Side-chain changes in a nanobody against an NTF2 family protein

The binder covered a mostly helical surface and its neighboring loops, where small hydrophobic patches lay among charged side chains. The target was a nuclear transport factor 2 (NTF2) family protein from Pseudonocardiaceae, possibly a single domain of it. All structures and binding effects here were predicted rather than measured.

Target sequence: MTTTTTPEDVVREVFRRDGAGDLDGAAALFAPSVDFAIPGAPDIPWIPDADSPEGMREFFRRLHDQLSRESFDITHTLTDGDDVVLLGRLHSVVKATGRPIHSRFAMHMTVTDGLITRWHMYEDGWEVARAAGLVTTD

Starting nanobody: QVQLVESGGGLVQAGGSLRLSCVVSGSILNILRMGWYRQAPGKQRELVAAIVSEDFLIYVDSVKGRFTISKDNAKKTVYLQMNSLKPEDTADYFCNLLRNAPGLEYVWGQGTQVTVSS

Here is the predicted structure of the unmutated complex.
Amino acid sequence: MTTTTTPEDVVREVFRRDGAGDLDGAAALFAPSVDFAIPGAPDIPWIPDADSPEGMREFFRRLHDQLSRESFDITHTLTDGDDVVLLGRLHSVVKATGRPIHSRFAMHMTVTDGLITRWHMYEDGWEVARAAGLVTTD
Amino acid sequence: QVQLVESGGGLVQAGGSLRLSCVVSGSILNILRMGWYRQAPGKQRELVAAIVSEDFLIYVDSVKGRFTISKDNAKKTVYLQMNSLKPEDTADYFCNLLRNAPGLEYVWGQGTQVTVSS
């Protein structure tokens, strides 16, 4: 029986641990240096500057503290070598403002030697900024 | 206060086996990941194998099926069983812990040399 862990397996395990509230265990799947990016408006409260497992733990903590995740639907999982791309849709509610976020997303993770070295989330930056209260609606 | 001491390295012919041991001095509470890295001359240090918590094992592709990581909590020891050794496995092997102390902390051993002759 082979015990080989694929890049997709590692990514899936992060989501499993994060979903179970095991933030330390999720962070332990990251490499010492992490290329983290969620492009969009500056100063979104749940998006820290992060480049390490400690930073990723803080990111997951802020997500749990500040957002209520209503759904997170992955519609496609694509892999190429060390790269894993997830496509999907999400619905969250910002706890501080009560405003929803409805967004399609693409996530790009890279798993190098069994640990995550890239975590990129591409989402609707306008929707996020509006929900966070950083832009004026109408 | 936590220290790691590796042993079990040495010279072995290709096809042979070695078992590396890493003894943890100090508390093993709050250890999130235990693993082995290696560094060949002129190369970057790379992960070889890791145990994340108790139940998730990671191996780099080049050692798949040949190396086995395990641990013995009673002895505070992490093992790397290396079988079917190849000359390209020649490197310094380092034990590593990631722990919550508080804040995430990496602890490294001094390393043990493995040399595989052709």

Numbering is sequential along each chain, not by an antibody scheme. Each design added a mutation to the best design so far, initially the starting nanobody.

Under F to A at position 56, predicted affinity fell sharply. This CDR2 phenylalanine had rested against target T5, V10, E13 and L29, and the alanine version could not be placed reliably on the target. A methyl group probably left too much of that patch uncovered.

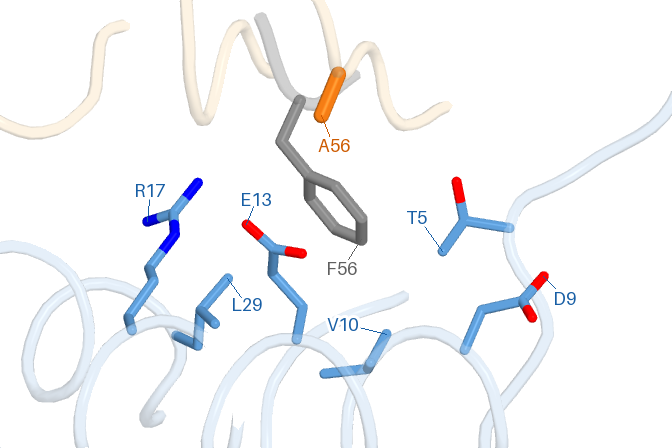
F56A near target V10, E13 and L29, with the old side chain gray, the new one orange and target residues blue. Here and below, any dashes link polar atoms that lie close in one sampled model; the text follows the consensus of the predictions, so the two can differ.

V to W at position 52 brought a large computed decline. The CDR2 valine had touched target A28 and L29 while its backbone hydrogen-bonded to target R17. No dependable binding arrangement emerged with tryptophan, whose indole was plausibly too bulky for the space.

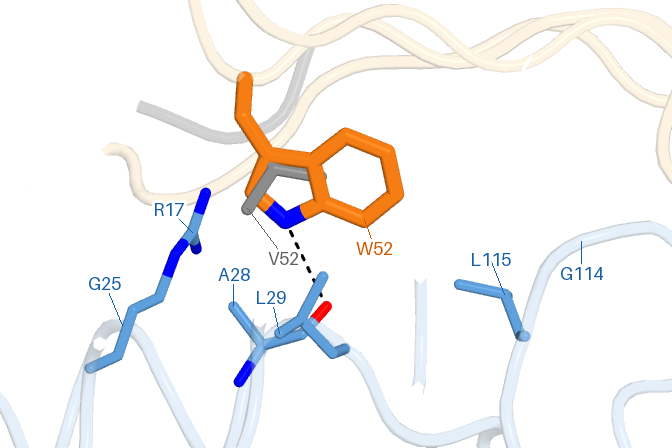
V52W beside target R17, A28 and L29.

Against the best design so far, R to F at position 33 was predicted to make a poorer binder. In CDR1, the arginine had hydrogen-bonded to the backbone of target A28 and F30 and leaned on L115. Phenylalanine kept the L115 contact but had no hydrogen-bond donors, which likely explains the loss.

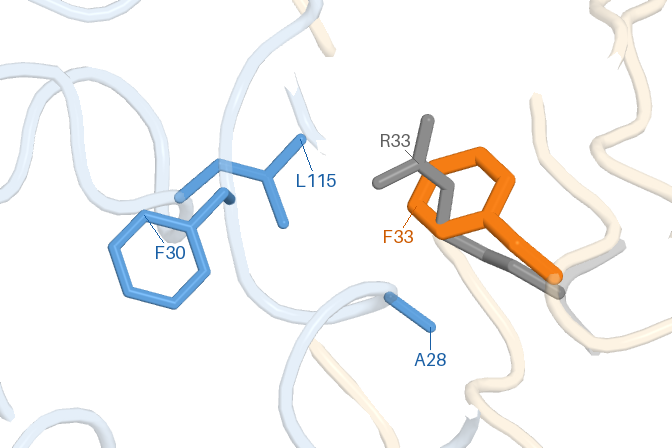
R33F with target A28, F30 and L115.

With Y to A at position 106, modelled binding stayed about the same. The CDR3 tyrosine had lain against target P32, whereas alanine made no lasting contact. That ring contact therefore seemed dispensable.

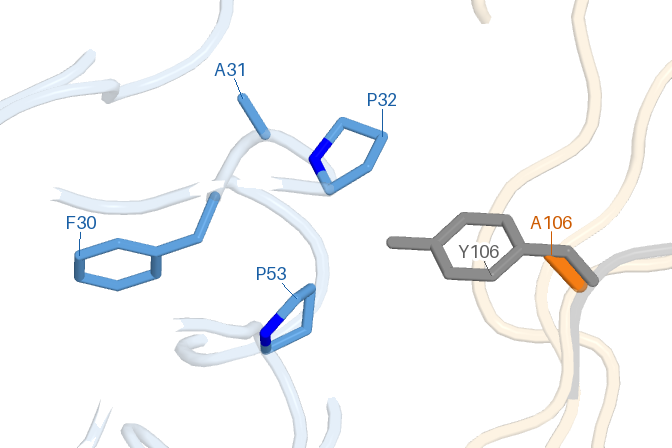
Y106A near target P32 and P53.

Under S to W at position 53, expected affinity dropped steeply. The CDR2 serine had hydrogen-bonded to target R17, and the tryptophan variant had no trustworthy placement. Losing the hydroxyl, crowding a polar spot, or both could have been responsible.

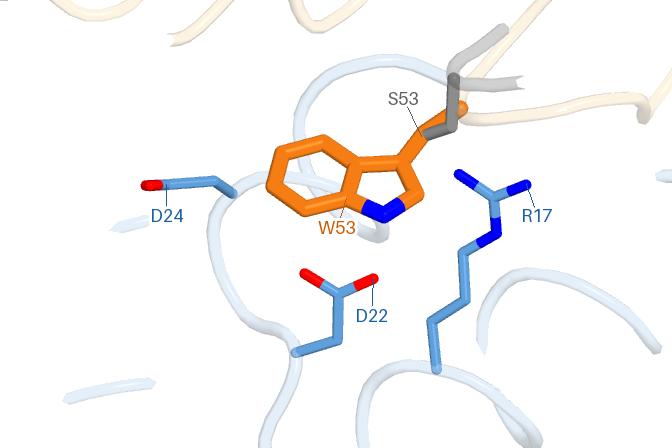
S53W among target R17, D22 and D24.

V to D at position 52 gave a severe predicted decline. Where valine had met target A28 and L29, aspartate left the complex unresolved. A carboxylate is costly to bury against hydrophobic groups, and nearby target R17 apparently could not compensate.

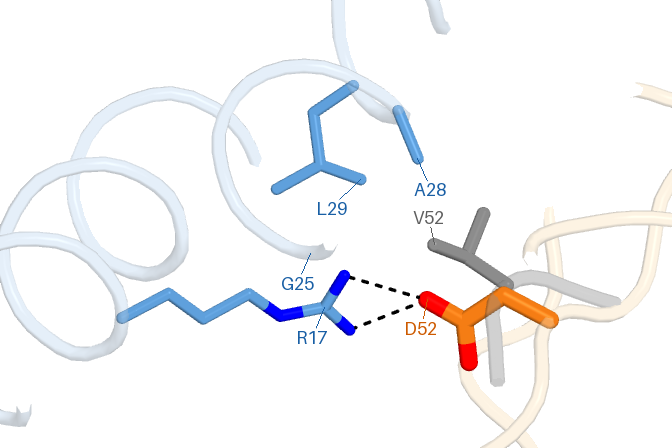
V52D next to target R17, A28 and L29.

G to P at position 103 was predicted to leave the binder essentially unchanged. The CDR3 glycine had only grazed target E54 and R57, and proline brushed just E54. Binder K64 gained a hydrogen bond to the target T5 backbone without evident benefit. The loop seemed to tolerate a stiffer residue at this edge.

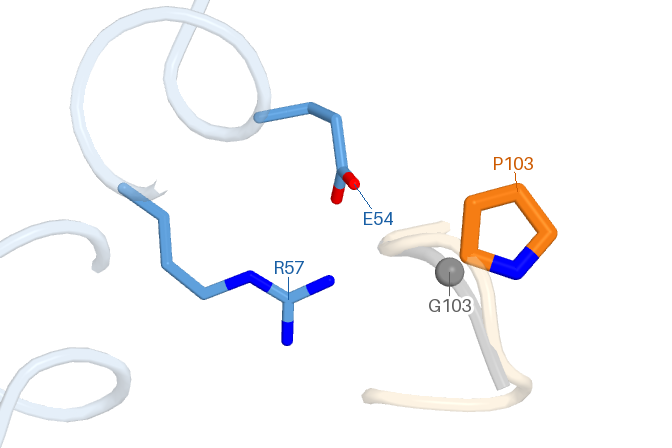
G103P near target E54 and R57.

With L to R at position 32, computed binding went down. Arginine kept the CDR1 leucine's contact with target D24 and added a salt bridge to it. Binder Y106 also reached target P53, but binder V52 lost its backbone hydrogen bond to R17. The new charge pair may have come at the expense of CDR2's fit.

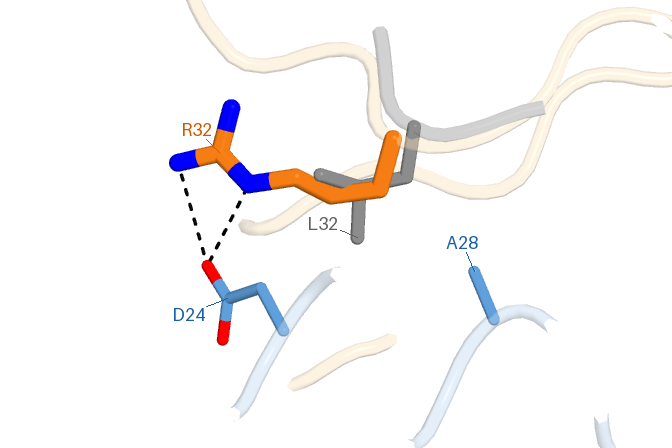
L32R with target D24 and A28.

Under F to R at position 56, predicted affinity plunged. The ring's contacts around target V10 and L29 gave way to an uncertain binding arrangement, even though target E13 offered an opposite charge. Together with the alanine result, this suggested a need for hydrophobic bulk.

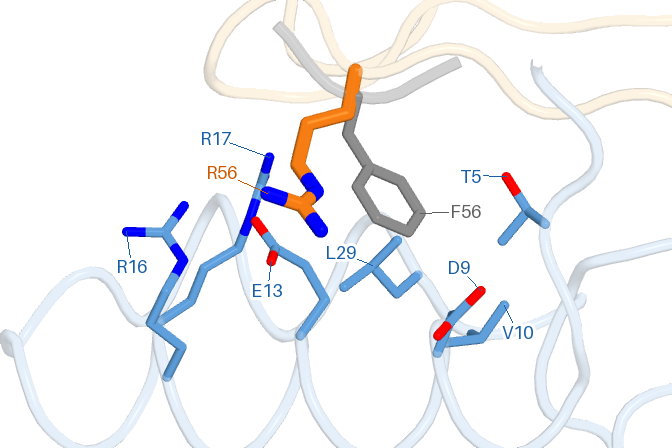
F56R, laid onto the earlier design's pose, near target V10, E13 and L29.

L to Y at position 104 brought a predicted improvement. The CDR3 leucine had sat against target P53, E54 and R57, with a backbone hydrogen bond to that E54. Tyrosine kept all this, reached target A27 and hydrogen-bonded to D24, while binder K64 gained a bond to the target T5 backbone. A longer ring with a polar tip seemed well suited to this mixed surface. This became the best design so far.

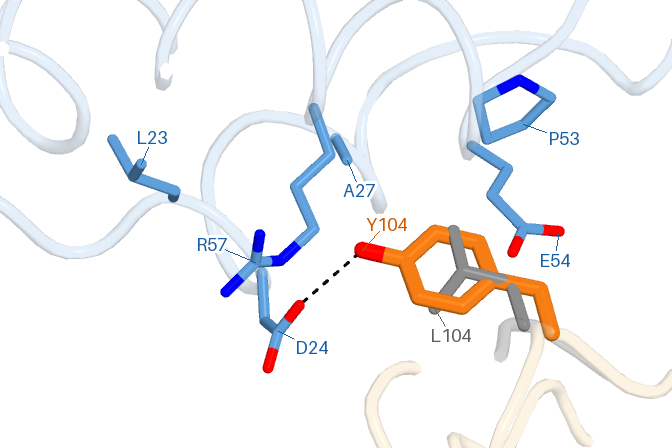
L104Y among target D24, A27, P53, E54 and R57.

Against that Y104 design, V to L at position 52 was predicted to make a better binder. Valine there had touched target L29, and leucine covered A28 as well. The backbone hydrogen bond to target R17 passed from binder position 52 to S53. Binder E54 gained a salt bridge with target R16 but neared the like-charged E13, and binder F56 lost touch with target V10. Leucine probably filled the site better without tryptophan's bulk or aspartate's charge, and it was carried forward alongside Y104.

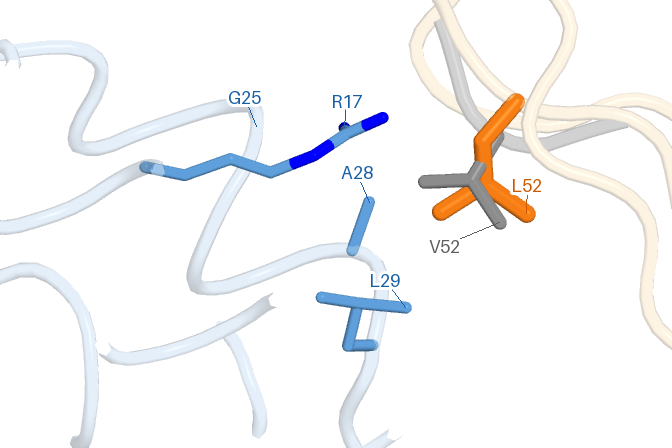
L52 replacing V52 beside target R17, A28 and L29.

With L to R at position 98, modelled binding fell a long way. The CDR3 leucine had rested on target A28, and no credible complex was found with arginine. A long, charged side chain was presumably hard to accommodate over that small nonpolar spot.

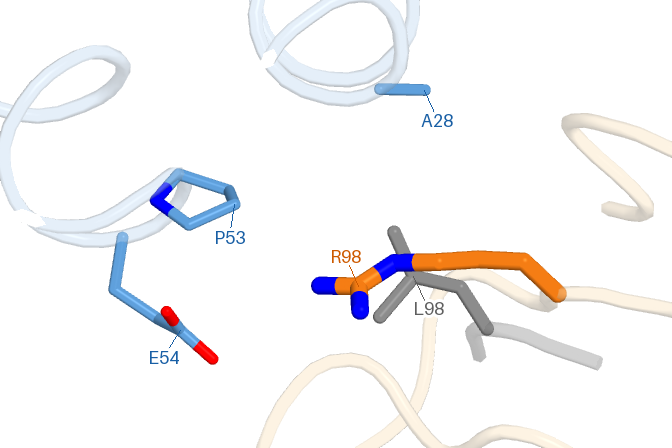
L98R near target A28, P53 and E54.

Under Y to Q at position 59, expected affinity rose. The CDR2 tyrosine had made no persistent target contact. Glutamine hydrogen-bonded to the backbone of target T3, and its own backbone bonded to T5, including a main-chain pairing. Binder K64 lost its contacts with target T4 and T5. The slimmer side chain may have let the target's N-terminal stretch settle against CDR2. Q59 joined L52 and Y104 in the best design so far.

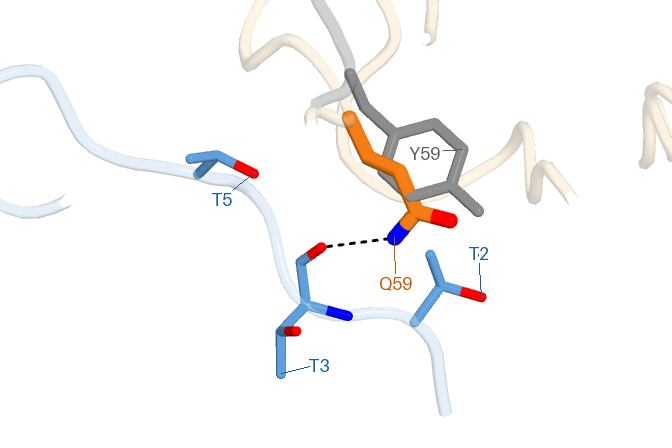
Y59Q alongside target T2, T3 and T5.

Y to H at position 106 gave a computed decline. Histidine lost the tyrosine's contact with target P32. Binder R33 also lost its bond to the target F30 backbone, binder L47 left target D113, and binder E54 moved away from the like-charged target D22. Since alanine had been tolerated in the starting nanobody, losing P32 alone was a poor explanation, and the wider shifts may have mattered more.

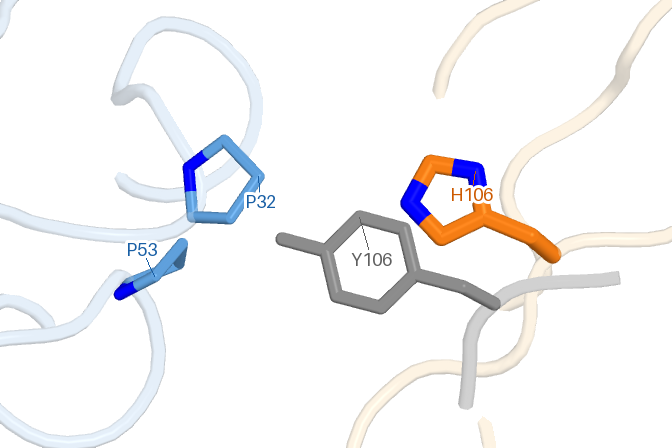
Y106H near target P32 and P53.

L to M at position 32 was predicted to leave binding about level. Methionine kept the contact with target D24 and added A28. However, binder L98 lost A28, L47 lost target D113, and Y104 lost its backbone bond to target E54. Gains and losses may have cancelled, and leucine stayed.

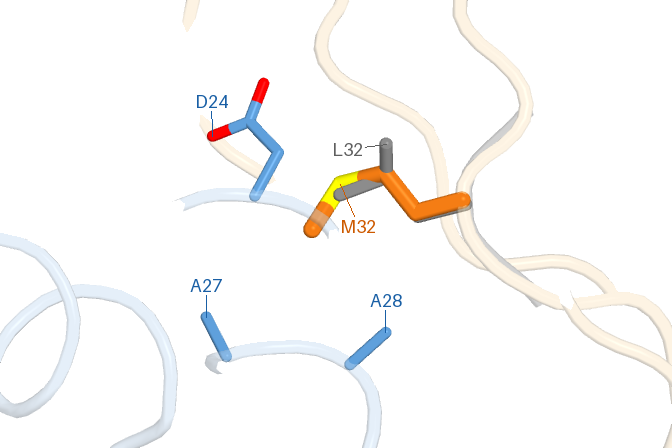
L32M with target D24, A27 and A28.

The best design overall combined L to Y at position 104, V to L at position 52 and Y to Q at position 59. It was predicted to bind far better than the start, with a confidently modelled interface.

Final nanobody: QVQLVESGGGLVQAGGSLRLSCVVSGSILNILRMGWYRQAPGKQRELVAAILSEDFLIQVDSVKGRFTISKDNAKKTVYLQMNSLKPEDTADYFCNLLRNAPGYEYVWGQGTQVTVSS

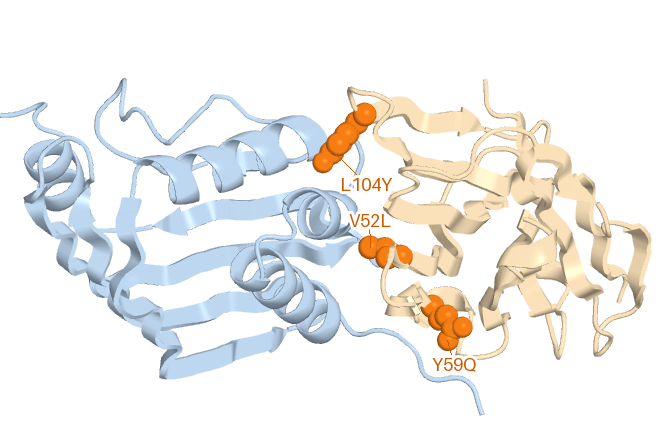
The final complex, with the target pale blue, the binder pale orange and side chains that differ from the start as orange spheres.

For this target, the predictions favored well-fitted hydrophobic side chains over target A28 and L29: leucine at binder positions 52 and 98, and phenylalanine at 56. Around them they favored hydrogen-bonding residues, with binder R33 reaching the target backbone, S53 meeting R17, Q59 lying along the N-terminus and Y104 spanning from P53 to D24. Position 32 accepted uncharged leucine or methionine, 103 tolerated proline, and 106 tolerated alanine in the starting nanobody. The changes to avoid, by these predictions, were tryptophan at 52 or 53, alanine at 56, phenylalanine at 33, histidine at 106, and the charged replacements tried at 32, 52, 56 and 98, even with an opposite charge nearby.